Q: The target is an EVE domain-containing protein from an Armatimonadota bacterium.

Target sequence: MAKRYWLFKREADHFDMDQLMKKGKPVPWKNVRNFTVRNWIRDEMKPGDRVLLYQSRTDDPAVLGIGEIAREPYPDPAQFDPKSPYYDPKATKEKPIWYMVDVEPVKAFKKPVTLAEMRANPALDGMMVLRKGNRFSMTPVEPEHWKTVLAMAGER

Starting binder sequence: GLYAFLKKFGFDLEKDDEDGDYLDNSPAVPLVGYYENAKAKDPNAPMDPETKAFLKNMIVFFFESQGVDTESPEVKAAVEEFLAQQ

Modelled complex:
Amino acid sequence: MAKRYWLFKREADHFDMDQLMKKGKPVPWKNVRNFTVRNWIRDEMKPGDRVLLYQSRTDDPAVLGIGEIAREPYPDPAQFDPKSPYYDPKATKEKPIWYMVDVEPVKAFKKPVTLAEMRANPALDGMMVLRKGNRFSMTPVEPEHWKTVLAMAGER
Amino acid sequence: GLYAFLKKFGFDLEKDDEDGDYLDNSPAVPLVGYYENAKAKDPNAPMDPETKAFLKNMIVFFFESQGVDTESPEVKAAVEEFLAQQ
Repeated sequence: MAKRYWLFKREADHFDMDQLMKKGKPVPWKNVRNFTVRNWIRDEMKPGDRVLLYQSRTDDPAVLGIGEIAREPYPDPAQFDPKSPYYDPKATKEKPIWYMVDVEPVKAFKKPVTLAEMRANPALDGMMVLRKGNRFSMTPVEPEHWKTVLAMAGER
Repeated sequence: GLYAFLKKFGFDLEKDDEDGDYLDNSPAVPLVGYYENAKAKDPNAPMDPETKAFLKNMIVFFFESQGVDTESPEVKAAVEEFLAQQ
């Protein structure tokens, strides 16, 4: 089956590409509480899918590198913990609602690909991260958009 | 309400910005959801003490996630004043 491509967006307070690369191990991407994104995680993401790692809430938001989904999507345990802000009383271990994935960092770009640069490139028209005010933490990426972003970063 | 309170601290959850802050995995999402559910039960009735206590914990968690010093007397007083109005 063909590999899928995704973009994972995370605010700078919770995301540092250099620290991620230093760990060199899969890192959990959790706490999603949007049903559209949950459906993408649960139903469409697979180990080996490729991920653009996008940092927001900075002066110059950008794709900083790439990662790879490390294992099958699985239930987010915070949904079962009544003391967690992410608790969901409708969820049970038999019928989980919320899902998460782990991402292995693969490569940090020497040259980040900024949101401004991506918006200026008509080959990326329709890419969901370019929508004004996009708050989806994870979005699908078309193979053509994946290739274009990698080329913009000077990657093959 | 909750949006106006958070706005006093510089957190505009309805802001129409270029990149979109407060992603779907932000603590802001369950905070807003909890608050709106509690209000929907009876919009005109005061929240019960247990609901206020959990709401306080969610506000504190959100503030900490955003780098606010929740041990500050000014922050503590503002949170208590907001909760007293609910």

A: All structures and binding outcomes here are computed predictions, not measurements.

Q: Give me a call on binder Asp16 to Glu: keep, cut, or indifferent?

A: Cut; predicted binding worsens sharply. Asp16, in a loop, forms a salt bridge with target Lys132, and the mutant has no reliable bound arrangement. The charge is unchanged, so the extra length may matter, but the contacts don't explain so large a loss.

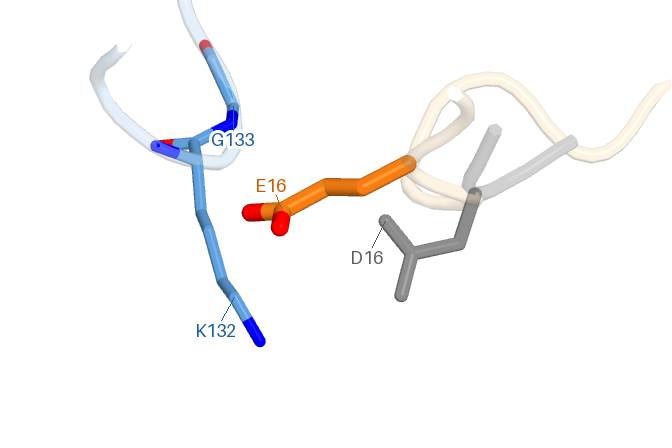
Binder Asp16 to Glu near target Lys132 and Gly133, with the old side chain gray, the new one orange and target residues blue. Only one of the repeated predictions is pictured each time, with dashes for its possible hydrogen bonds; the description keeps to bonds found in a majority of the models.

Q: State whether binder Phe11 to Leu is favourable or unfavourable for binding.

A: Favourable, by prediction. Neither side chain at this loop position touches the target consistently, so contacts don't account for the gain. Leu11 joins the parent sequence, the one each new swap is made in and compared with.

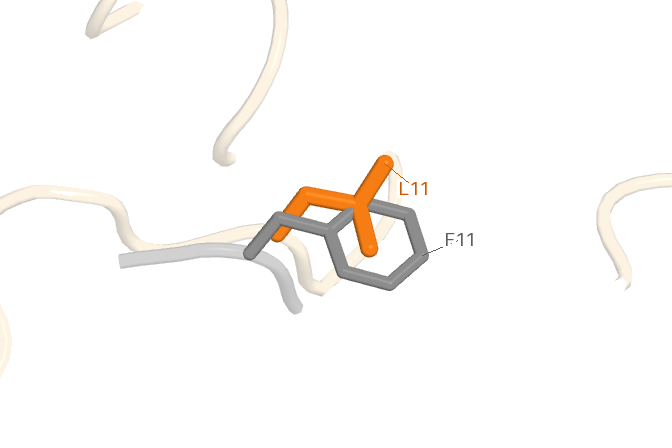
Binder Phe11 to Leu, with no target residue near enough to draw.

Q: Would you expect Asp24 to Trp to help this binder engage the target?

A: No, it should hinder engagement severely. Asp24 pairs its backbone with target Arg33 and Arg135, rests against Asn34 and Phe136, and hydrogen-bonds to Ser137. The mutant finds no convincing placement, probably because a bulky indole cannot replace a small hydrogen-bond acceptor in this snug site.

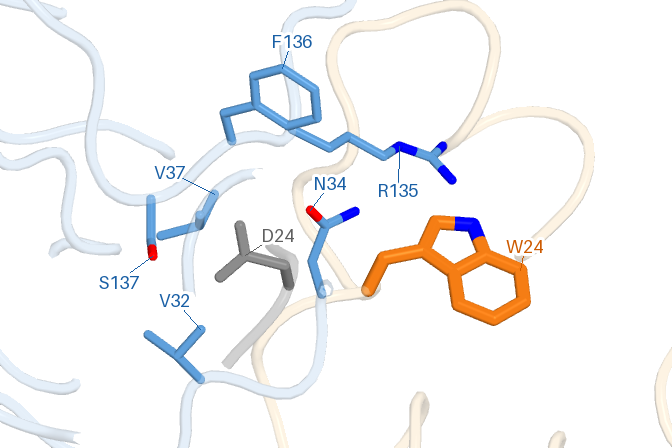
Binder Asp24 to Trp, overlaid on the parent's pose, near target Asn34, Arg135, Phe136 and Ser137.

Q: Does the Pro27 to Leu mutant show enhanced affinity over the parent sequence?

A: No, predicted affinity is greatly diminished. Pro27, in the binder's second helix, only grazes target Tyr86. Leucine lies against Pro85 and Tyr86 and makes a backbone hydrogen bond to the latter, but binder Phe61 loses its hold on Tyr86. That loss, or the loss of proline's rigidity, may outweigh the new contacts.

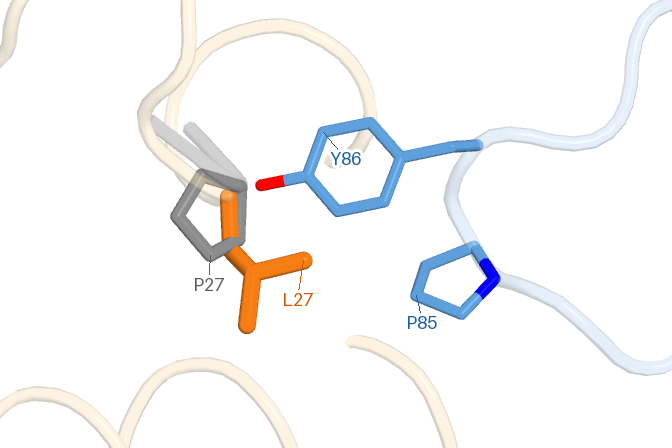
Binder Pro27 to Leu beside target Pro85 and Tyr86.

Q: Judge the Gly20 to Trp mutant: does binding to the target drop?

A: Yes, predicted binding drops steeply. The binder's loop residue Gly20 brushes target Lys9, Gly133, Asn134 and Arg135, while the mutant has no dependable docked structure. The loop probably needs glycine's small size or backbone freedom here.

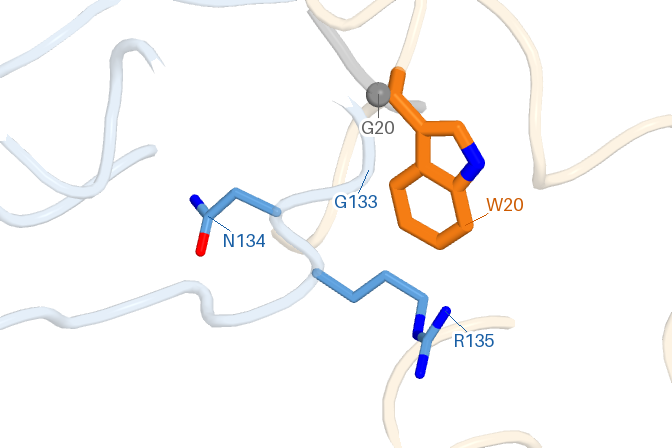
Binder Gly20 to Trp near target Gly133, Asn134 and Arg135.

Q: Your call on binder Tyr22 to Asn: keep, cut, or indifferent?

A: Cut; modelled binding is much worse. Tyr22 leans on target Arg57 and hydrogen-bonds to it, while its backbone bonds to Glu11. With asparagine, the complex becomes uncertain. A short amide likely cannot replace the broad aromatic face that suits an arginine.

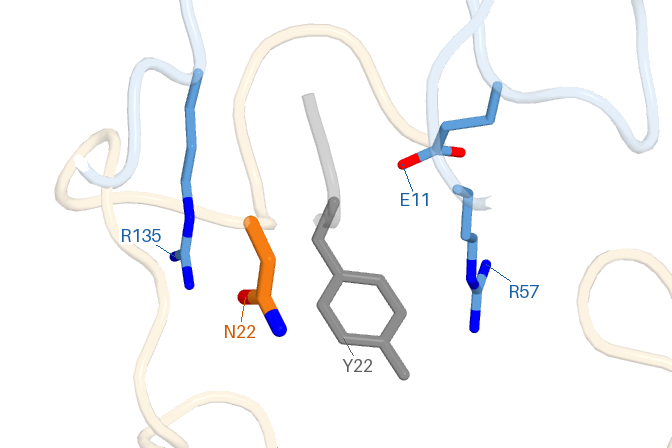
Binder Tyr22 to Asn, overlaid on the parent's pose, near target Glu11, Arg57 and Arg135.

Q: Is binder Leu23 to Asp favourable or unfavourable?

A: Strongly unfavourable, as predicted. Leu23 nestles among target Lys9, Arg10, Glu11 and Arg135, with a backbone hydrogen bond to Glu11. The aspartate mutant has no trustworthy fit. Those neighbours are charged, but their side chains also have hydrocarbon stretches, which leucine's shape presumably suits.

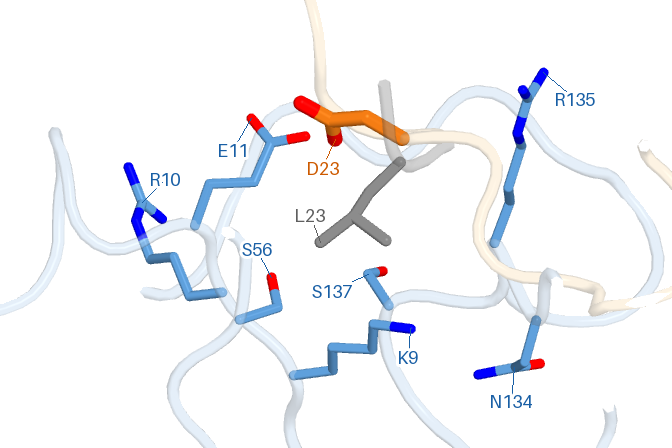
Binder Leu23 to Asp, overlaid on the parent's pose, among target Lys9, Arg10, Glu11 and Arg135.

Q: Would you expect binder Glu18 to Trp to help engagement?

A: No, it should hinder it badly. Glu18 makes a salt bridge and a backbone hydrogen bond with target Arg119, lies along Lys132 and pairs backbones with Gly133. No clear binding mode emerges with tryptophan, which removes the negative charge and may also crowd the loop.

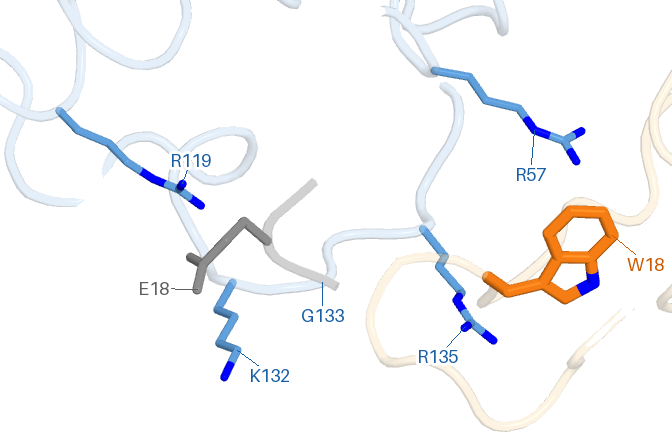
Binder Glu18 to Trp, overlaid on the parent's pose, near target Arg119, Lys132 and Gly133.

Q: Does the Glu18 to Ser mutant show enhanced affinity?

A: No, computed affinity is diminished. Serine retains the backbone bond to target Gly133 but gives up Arg119 and Lys132, and binder Asp17 loses its own bond to Gly133. A small side chain falls short too, which suggests that glutamate's charge and reach matter.

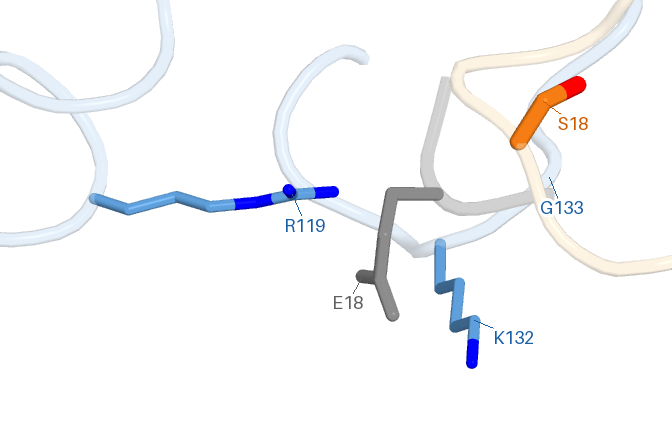
Binder Glu18 to Ser near target Arg119, Lys132 and Gly133.

Q: Judge binder Leu23 to Ile: does binding drop?

A: Yes, it is predicted to fall a long way. Leucine's fit against target Lys9, Arg10, Glu11 and Arg135 gives way to an unresolved complex. Isoleucine is just as greasy but branches nearer the backbone, so the site seems to select for shape.

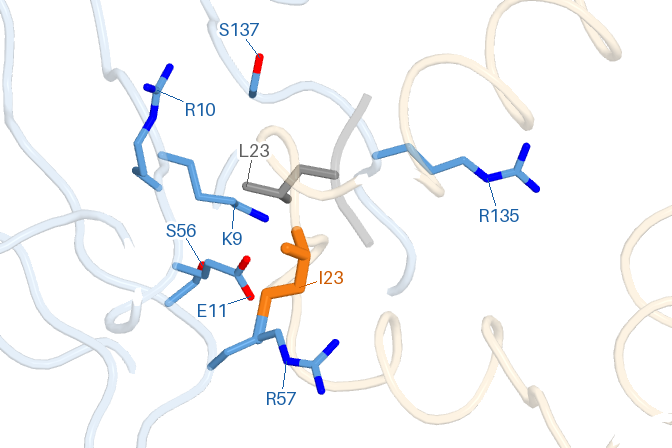
Binder Leu23 to Ile among target Lys9, Arg10, Glu11 and Arg135.

Q: Give me a call on binder Phe61 to Trp: keep, cut, or indifferent?

A: Cut; predicted binding worsens greatly. From the binder's third helix, Phe61 covers target Pro85 and Tyr86, whereas tryptophan holds only Pro85. Binder Val29 gains contact with target Arg33, but binder Asp16 loses its bridge to Lys132, and Glu18 its backbone bonds to Arg119 and Gly133. The larger ring may shift the binder enough to strain its loop.

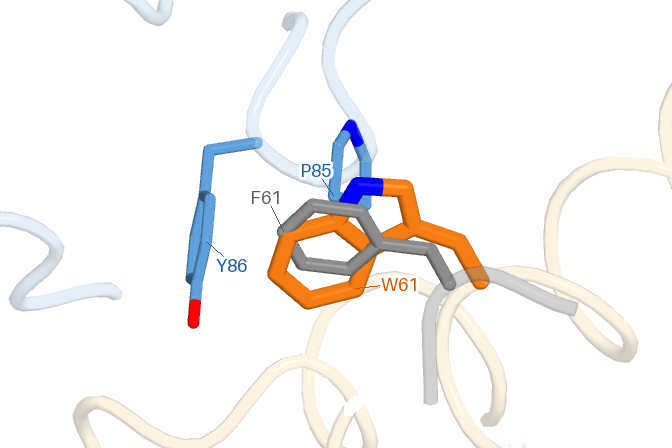
Binder Phe61 to Trp beside target Pro85 and Tyr86.

Q: State whether binder Asp19 to Tyr is favourable or unfavourable.

A: Very unfavourable in the prediction. Asp19 forms a salt bridge and a backbone hydrogen bond with target Lys9, hydrogen-bonds to Tyr54, and tucks against Pro61 and Leu115. The mutant cannot be placed with confidence. Tyrosine is neutral and probably too large for this niche.

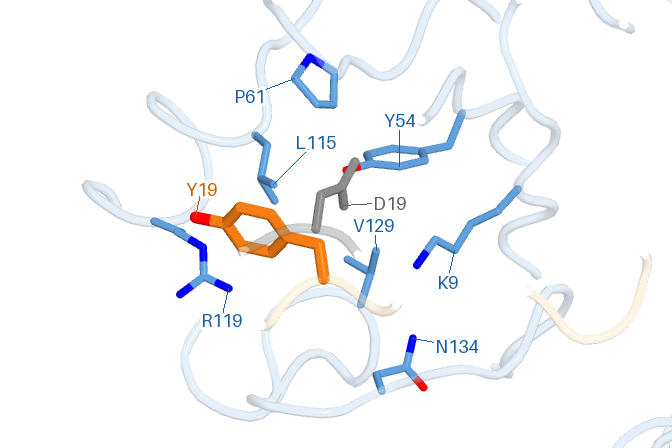
Binder Asp19 to Tyr among target Lys9, Tyr54, Pro61 and Leu115.

Q: Would you expect Gln66 to Glu to help this binder engage the target?

A: Yes, it should help. In the binder's third helix, Gln66's hydrogen bond to target Arg57 becomes a salt bridge, with almost no change in shape. That attraction apparently outweighs new like-charge approaches, of Glu66 to target Glu11 and of binder Lys15 to Arg57. The parent sequence now carries Leu11 and Glu66.

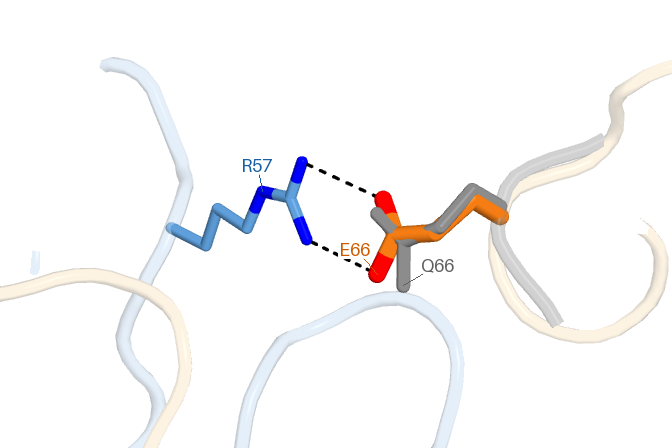
Binder Gln66 to Glu beside target Arg57.

Q: Does the Asn25 to Glu mutant show enhanced affinity over that parent?

A: No, modelled affinity is far lower. The binder's loop residue Asn25 sits against target Asn31 and Val32, and its backbone hydrogen-bonds to Tyr86. Glutamate leaves the docking in doubt, perhaps because a longer, charged side chain suits these neutral neighbours poorly.

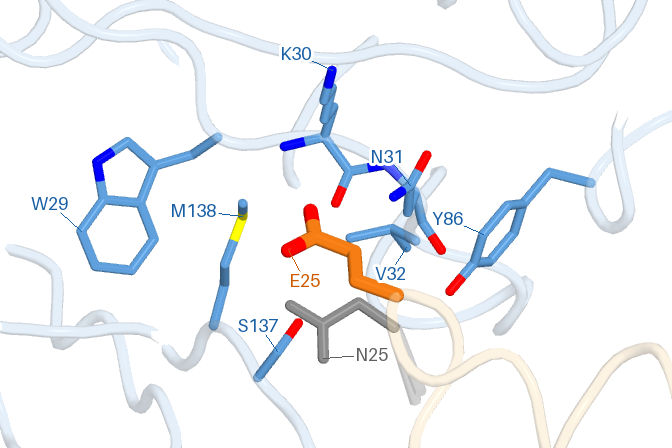
Binder Asn25 to Glu, overlaid on the parent's pose, near target Asn31, Val32 and Tyr86.

Q: Judge Asp16 to Glu in the present parent sequence: does binding drop?

A: No, predicted binding holds about steady, and the parent keeps Asp16. Glutamate loses the bridge to target Lys132, and binder Tyr22 loses its hydrogen bonds to Glu11 and Arg57, though binder Lys15 no longer crowds Arg57's like charge. This swap was very costly before Leu11 and Glu66 arrived, so its effect seems to depend on the surrounding sequence.

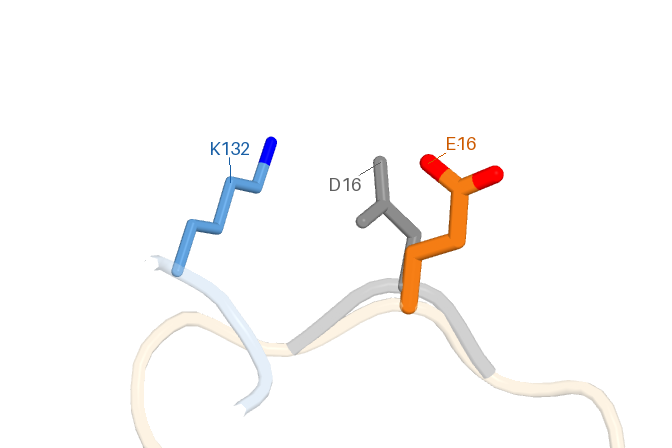
Binder Asp16 to Glu near target Lys132.

Q: Keep, cut, or indifferent on binder Glu18 to Leu?

A: Cut; computed binding is much worse. Leucine still touches target Lys132 but loses Arg119 and Gly133. Binder Asp16 and Asp17 also let go of Lys132 and Gly133 respectively, and easing the repulsion between binder Lys15 and target Arg57 does not compensate. Nonpolar contact alone seems unable to anchor this stretch.

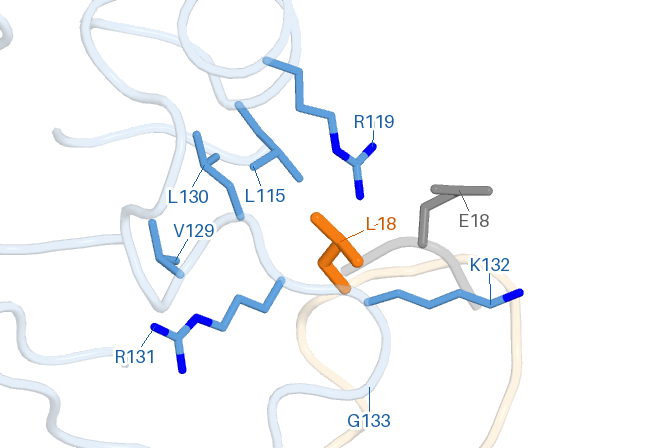
Binder Glu18 to Leu near target Arg119, Lys132 and Gly133.

Q: Is binder Glu18 to Gly favourable or unfavourable?

A: Highly unfavourable, by prediction. Glycine preserves the backbone bonds to target Arg119 and Gly133, but not the salt bridge or the contact with Lys132. Binder Asp16, Asp17 and Lys15 change as they do with leucine. Every replacement tried here removes the charge and fares worse, pointing to the Arg119 salt bridge as an anchor.

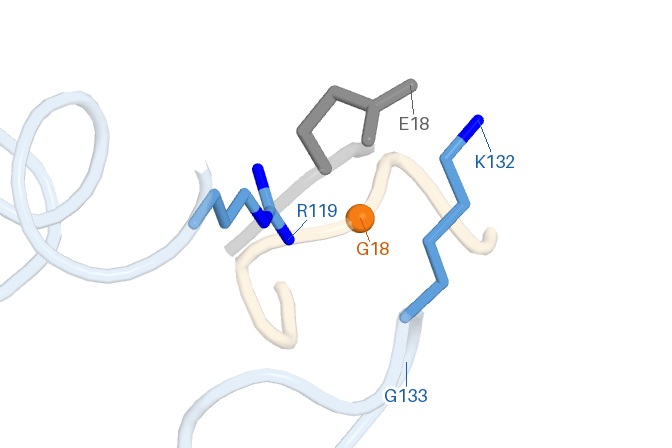
Binder Glu18 to Gly near target Arg119, Lys132 and Gly133.

Q: Which design comes out best overall?

A: The one carrying Phe11 to Leu and Gln66 to Glu. It is predicted to bind far better than the start, with a confidently modelled interface.

Its sequence: GLYAFLKKFGLDLEKDDEDGDYLDNSPAVPLVGYYENAKAKDPNAPMDPETKAFLKNMIVFFFESEGVDTESPEVKAAVEEFLAQQ

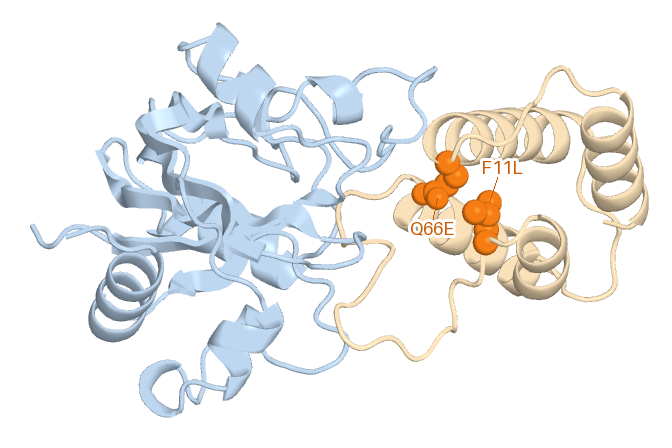
The final complex, with the target pale blue, the binder pale orange and the changed side chains as orange spheres.

Q: What does this target want from a binder?

A: The predictions favour an acidic loop fitted closely to a largely basic surface. Binder Glu18 pairs with target Arg119, Asp19 with Lys9, and Asp21 with Arg57, while Asp16's bridge to Lys132 seems more dispensable. The loop also appears to need glycine at 20, an aromatic tyrosine at 22, leucine's particular shape at 23, and compact polar side chains at 24 and 25.

From the helices, binder Pro27, Pro30, Met58 and Phe61 cover the target's Pro85 and Tyr86 patch, and an acid at 66 is favoured beside target Arg57. Leucine is preferred to phenylalanine at binder position 11, for reasons the contacts leave open.

The predictions argue against adding bulk in the loop or at 61, removing the charges at 18 and 19, replacing Pro27 with leucine, and adding acids at 23 or 25 just because much of the site is basic.